Biochemist: A tyrosine sits where a strand meets the helices in our target, the cell division protein ZapA from Granulicatella.

The target sequence is: MSQKKQRYRANIAGKTYTILGTKSHQHMHSVIKLLNEQWNELSEVAKECSNEEKAILLAINAVSLQLEKQEQLMMLEEENQQLKKNVPHHRGSKRQSIALERKEQFEKQFAEQEDLWRK

The starting minibinder, 72 residues long, is: QLPTLTINAHWERFKDEDDDDDDDELPLWLVASGTITNPDGTVVPGDTWYLRADDGEGDPLMQLLIAILLLQ

Structure prediction before any mutation:
């Protein structure tokens, strides 16, 4: 099934691009804003790196986090299925707390990784 | 047992809906898609993204890395 492509114009690292995709403009605005924030933070930490080196480092971090999130999602889905087999009548919010803790750990790991790029 | 990410990317020349229909050279787009395969073999499908530098002089590596970030 094909969705209508949407057109986005974005300034990324000081250059303008046109992007075609199926996500909302609000989503794309958030993605572009985050990307530029990460680029600017990396540029402050790695002032001697070329733009290519900075882009590679950012991509490595993003792909690593994407795969870690996917692994965490699979673990949570498995945990949820096991808990459904043993549901007591009063299911507490403990499972939501576990997911929140893992989200917070993920955000902490990202911040620590940015600090490690400083020498 | 880690998930894997497969990224497919290629260059393509085409006119999108907002481009003028003239005899100038067609714009050059990076076309990228990605899929995640979980250890149990399930596949998480991804969208396809199209990316063009507006001045026609985009750095190919930078465009590829932007496309990778969009696939998240």
């Amino acid at each position: 099934m094909s969705q209508k492509k949407q057109r986005y114009r974005a300034n990324i690292a000081g250059k303008t691009y046109t992007i075609l995709g199926t996500k909302s403009h609000q989503h794309m605005h958030s993605v572009i804003k985050l990307l530029n924030e990460q680029w600017n933070e990396l540029s402050e930490v790695a002032k001697e790196c070329s733009n290519e080196e900075k882009a590679i480092l950012l991509a490595i971090n993003a792909v690593s986090l994407q795969l870690e999130k996917q692994e965490q999602l699979m673990m949570l889905e498995e945990e949820n299925q096991q808990l459904k087999k043993n549901v007591p009548h009063h299911r507490g919010s403990k499972r939501q707390s576990i997911a929140l803790e893992r989200k917070e750990q993920f955000e902490k790991q990202f911040a620590e990784q940015e600090d490690l790029w400083r020498k | 047992q880690l998930p894997t990410l497969t990224i497919n990317a290629h260059w393509e020349r085409f006119k999108d809906e907002d481009d003028d229909d003239d005899d100038d050279e067609l714009p050059l787009w990076l076309v990228a898609s990605g899929t995640i395969t979980n250890p149990d073999g399930t596949v998480v499908p991804g969208d396809t993204w199209y990316l063009r530098a507006d001045d026609g002089e985009g750095d190919p590596l930078m465009q590829l890395l932007i496309a990778i970030l969009l696939l998240q």

How do they meet?

Structural biologist: That tyrosine, target Y17, touches both the binder's fourth strand, which pairs with ZapA's strand, and the binder's helix, which also lies against ZapA's helices. All structures and binding effects here are computed, not measured.

Biochemist: How would you characterise Y50W, R52E and Q72E together in the binder?

Structural biologist: Predicted binding is impaired. W50 adds contact with target G21, but E52 keeps only its backbone hydrogen bond to target T18, and terminal E72 loses a hydrogen bond to target A62 and packing against Q66. Those losses may outweigh the gain. The start remains our working design.

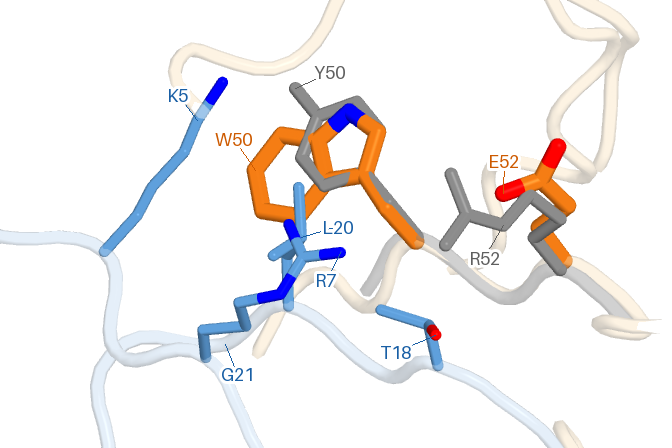
Y50W and R52E near target R7, T18, L20 and G21, with old side chains gray, new ones orange and target residues blue. Each close-up shows one of several predicted models, with close polar atoms joined by dashes; only those that persist from model to model count as bonds in the text.

Biochemist: What would you expect L51V, L61P and L69M to do to binding?

Structural biologist: Probably strengthen it. In the helix, M69 trades target L58 and A62 for L34 while keeping L35, and P61 still meets target E52. Strand residue V51 keeps target I19 but leaves Y17, which gains a hydrogen bond from binder D59. This variant alone cannot apportion credit, and all three substitutions carry forward.

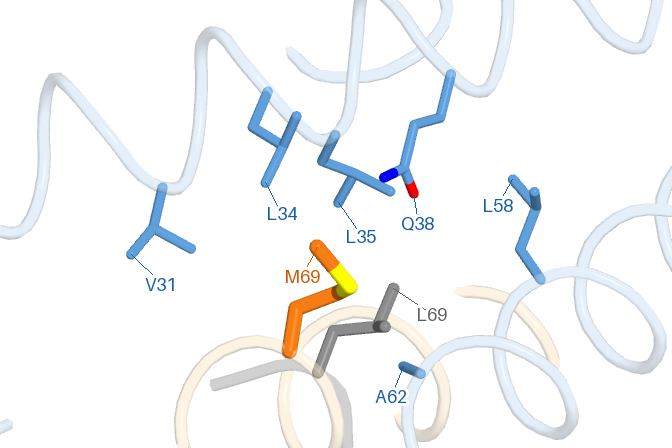
L69M among target L34, L35, L58 and A62.

Biochemist: Is the Y50F, D54E, L65K variant affinity-enhancing, affinity-reducing or neutral?

Structural biologist: Strongly affinity-reducing in the prediction, with no reliable bound arrangement. In the working design, D54 hydrogen-bonds to target T16 and T18, and L65 nestles among target L35, W39, A55, L58 and A59. Burying a lysine's charge there is a plausible culprit, though unproven.

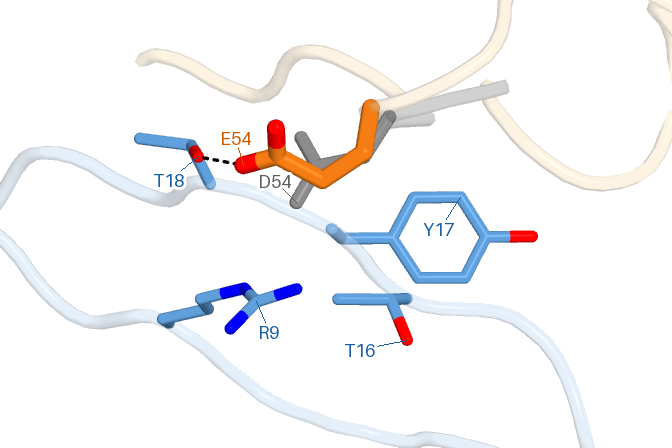
D54E beside target R9, T16, Y17 and T18.

Biochemist: Rank D18E against the working design.

Structural biologist: They look equivalent in predicted binding. Loop residue D18 only grazes target R7, whereas the longer glutamate forms a salt bridge with it. Competition from water may leave that bridge worth little, and D18 stays.

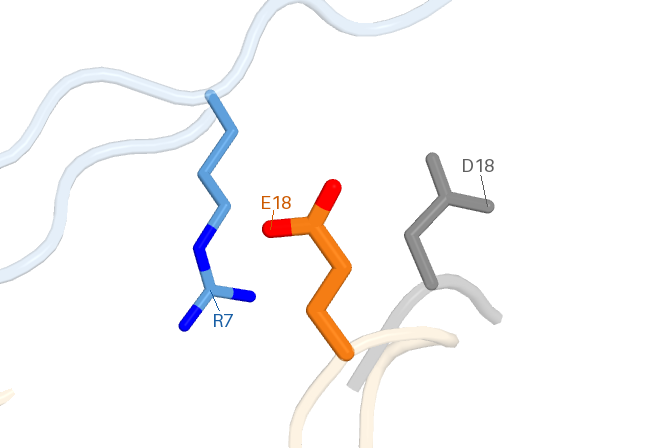
D18E beside target R7.

Biochemist: Following L71M, how does the binder compare?

Structural biologist: It is predicted to bind better, so M71 joins the working design. At the helix end, L71's backbone hydrogen bond to target Q66 gives way to a glancing contact, while binder M62 gains target I12 and other helix contacts lapse. These shifts don't clearly explain the gain.

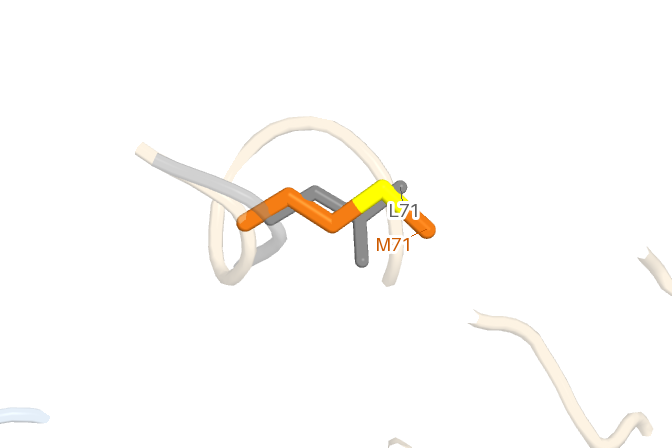
L71M, with no target residue near enough to draw.

Biochemist: Characterise the outcome of L70T.

Structural biologist: Modelled binding is impaired. From the helix, L70 reaches target I19, M28 and V31, but threonine reaches only M28. It is probably too short and polar for this hydrophobic patch.

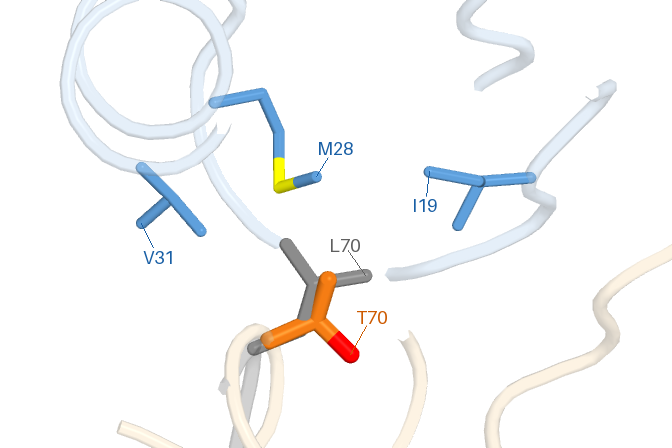
L70T against target I19, M28 and V31.

Biochemist: What should Y50F, D55Y and M71Y do, if anything?

Structural biologist: Probably weaken binding greatly. F50 preserves the old strand contacts and Y71 rests against target Q66, but Y55 forfeits a loop salt bridge to target K15. Binder D59 also loses its hydrogen bond to target Y17, so disruption of this polar cluster may contribute.

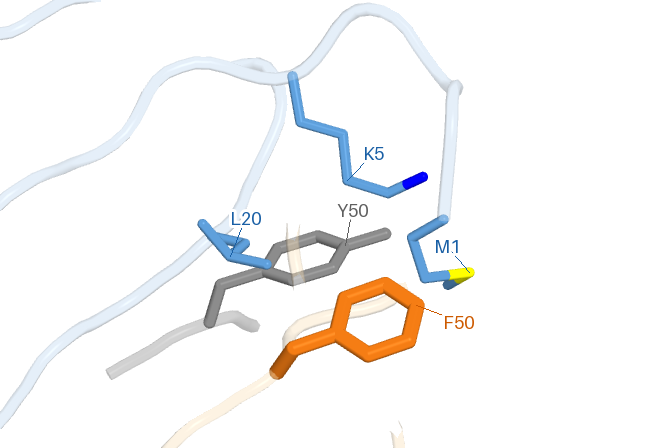
Y50F near target M1, K5 and L20.

Biochemist: How would you classify D19H?

Structural biologist: Neutral, by prediction. The loop's D19 forms a salt bridge with target R7, while histidine finds no lasting contact. Binder D18 takes up a bridge to R7, which may compensate. The working design keeps D19.

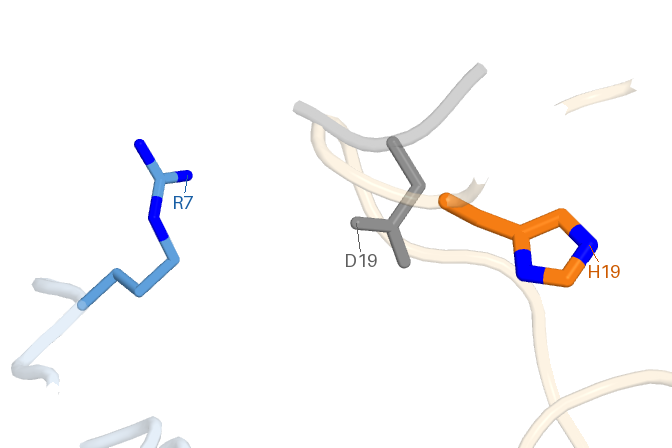
D19H near target R7.

Biochemist: Which binds more strongly, the working design or a variant with L5F, L65M and I66K?

Structural biologist: The working design, by a wide predicted margin. The variant cannot be placed reliably on ZapA. Beforehand, strand residue L5 touches target V63, L65 sits against the target helices, and I66 covers target I12, Y17 and I19. I suspect the charge at 66, but the effects are entangled.

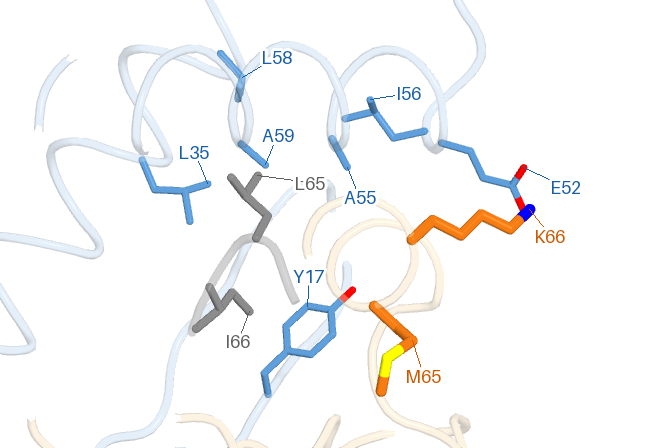
I66K and L65M overlaid on the working design's pose, near target Y17, L35, A55, L58 and A59.

Biochemist: How does the binder compare after D18I, N38F and D54F?

Structural biologist: It is expected to bind worse. I18 still touches target R7, but F38, on the second strand, loses the hydrogen bond to target Q70. Loop residue F54 keeps its backbone bond to target T16 while losing those to T18. The new aromatic packing apparently fails to repay these polar contacts.

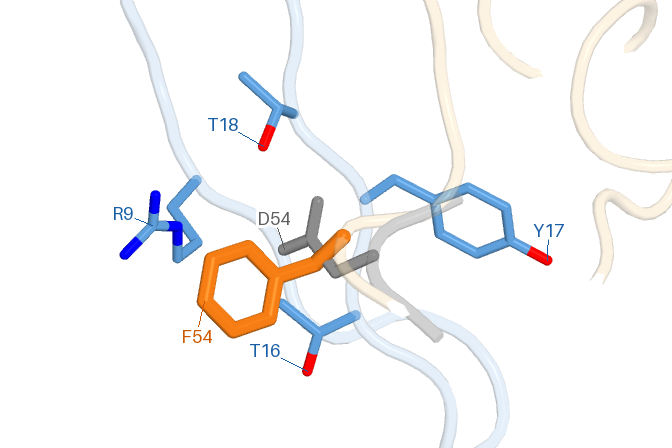
D54F beside target R9, T16, Y17 and T18.

Biochemist: What is the outcome of L65F?

Structural biologist: Impaired binding is predicted. Phenylalanine meets target L35, A55, L58 and A59 just as leucine does, so the contacts offer no explanation. A rigid ring may simply fit this hollow less comfortably.

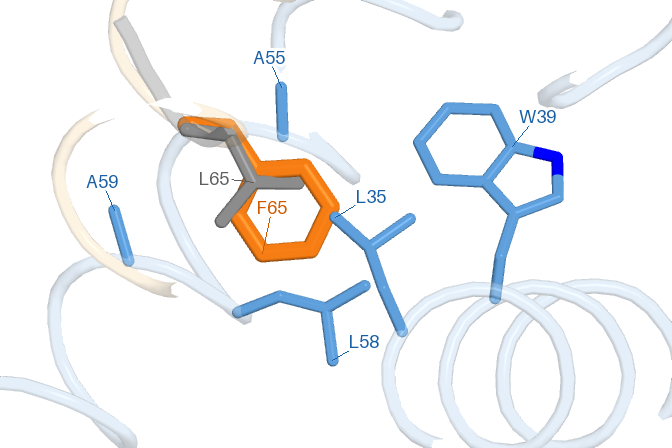
L65F among target L35, W39, A55, L58 and A59.

Biochemist: What would you expect from I66K alone?

Structural biologist: Probably much weaker binding. Lysine retains target I12 and Y17, even hydrogen-bonding to the latter, but loses I19. Binder D55 and D59 also lose their salt bridges to target K15. A hydrogen bond seems poor payment for pulling a charge out of water.

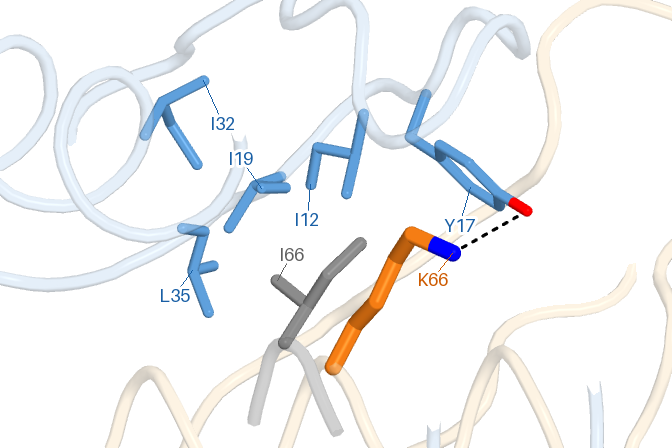
I66K among target I12, Y17 and I19.

Biochemist: Classify the combination of L5H, N38K and I66L.

Structural biologist: Sharply affinity-reducing, as computed. H5 only brushes target V63, where leucine sits firmly, and K38 abandons target Q70 and M74. L66 keeps isoleucine's partners and adds target L35. That points toward the two strand substitutions, without clearing I66L.

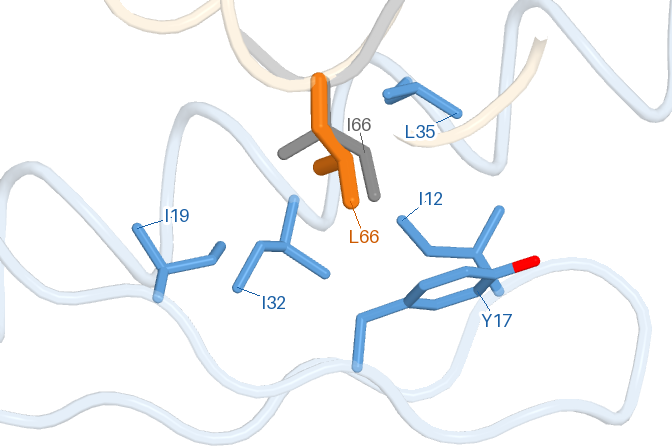
I66L among target I12, Y17, I19 and L35.

Biochemist: Where does R52S rank against the working design?

Structural biologist: About level in predicted binding. Serine gives up a hydrogen bond to target T18 but keeps the backbone pairing, and it removes a positive charge near target R7. Those effects may cancel, and R52 stays.

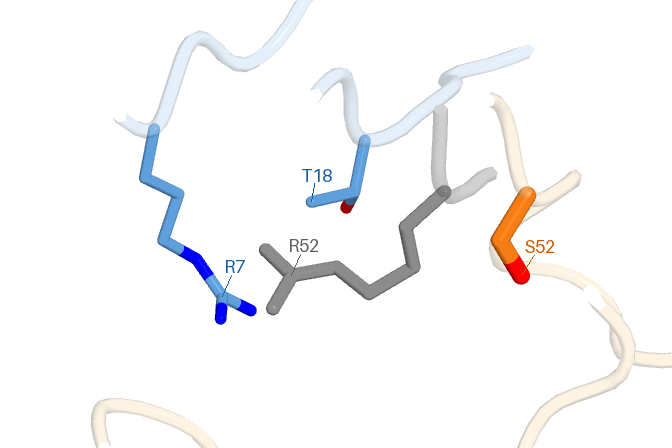
R52S beside target R7 and T18.

Biochemist: Following T35I, R52Q and Q63A, how does binding compare?

Structural biologist: It is predicted to be worse. Strand position 35 has no stable target contact either way, and Q52 keeps just the backbone bond to target T18. In the helix, A63 loses glutamine's packing against target Y17. Since serine is tolerated at 52, Q63A is a reasonable suspect.

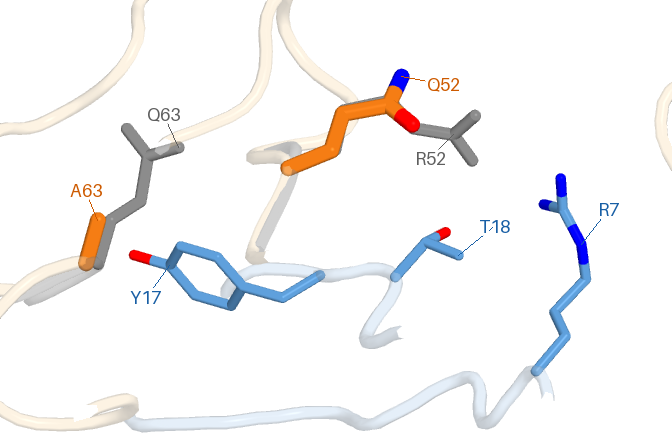
R52Q and Q63A near target R7, Y17 and T18.

Biochemist: Characterise M69L, which restores the starting residue.

Structural biologist: Predicted binding is greatly impaired. Leucine keeps target L35 but exchanges L34 for A62. Methionine's longer, flexible reach toward L34 seems valuable, which suggests that L69M contributes to the earlier gain.

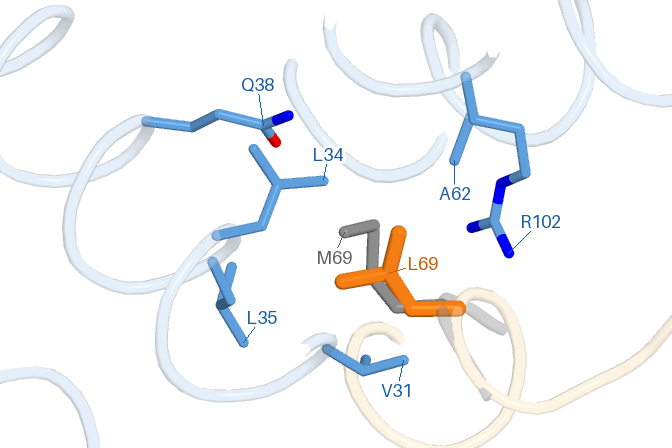
M69L among target V31, L34, L35 and A62.

Biochemist: What might D19E, I36V and I66Y do?

Structural biologist: Probably weaken binding a great deal. E19 loses the salt bridge to target R7, the smaller V36 on the second strand loses target Q66, and Y66 swaps target I19 for L35. Binder M62 and Q63 also lose contacts, so the bulky ring may be unsettling the helix, though it isn't tested alone.

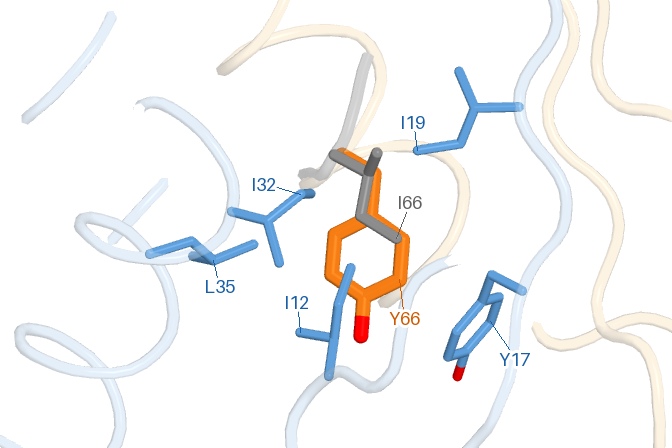
I66Y among target I12, Y17, I19 and L35.

Biochemist: Is M69V affinity-enhancing, affinity-reducing or neutral?

Structural biologist: Affinity-reducing, in the prediction. Methionine lies against target L34 and L35, whereas valine merely skims V31, L35 and A62. As with leucine, being hydrophobic seems insufficient without the reach.

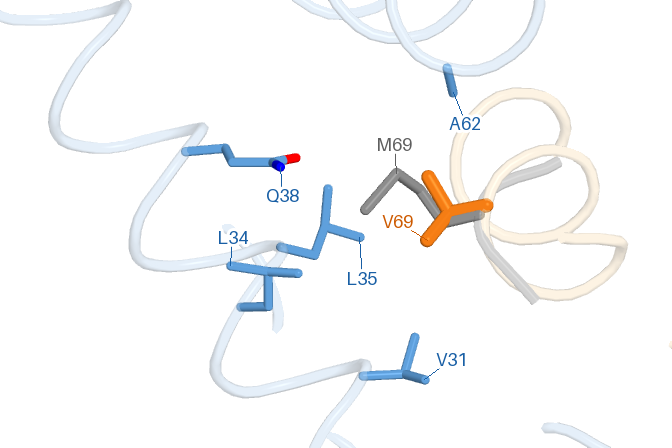
M69V among target V31, L34, L35 and A62.

Biochemist: Which design comes out best overall?

Structural biologist: The one carrying L51V, L61P, L69M and L71M, with a confidently modelled interface and far better predicted binding than the start.

Its sequence is: QLPTLTINAHWERFKDEDDDDDDDELPLWLVASGTITNPDGTVVPGDTWYVRADDGEGDPPMQLLIAIMLMQ

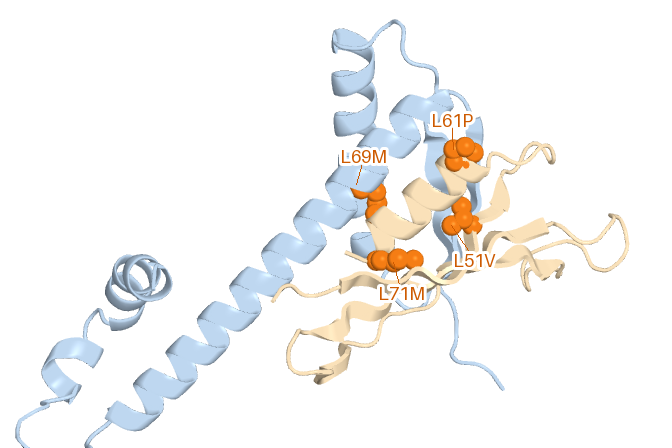
The final complex, with the target pale blue, the binder pale orange and side chains that differ from the start as orange spheres.

Biochemist: So what does this target want from a binder?

Structural biologist: The predictions favor a helix with closely fitted hydrophobic side chains. They prefer leucine at 65 against target L35, A55, L58 and A59, isoleucine at 66 over target I12, Y17 and I19, methionine at 69 reaching target L34, and leucine at 70 against target I19, M28 and V31. Methionine is also favored at 71, for unclear reasons.

Alongside, binder positions 50, 52 and 54 pair through their backbones with target L20, T18 and T16. The favored design also keeps acidic D55 and D59 near target K15, Q63 against target Y17, and hydrogen bonds from D54 to target T18 and N38 to target Q70, though no single substitution tests these. Individual changes near target R7, at binder 18, 19 and 52, make little predicted difference.

The predictions argue against a charge in the helix's hydrophobic face, especially at 66, an aromatic ring at 65, and shorter side chains at 69 or 70.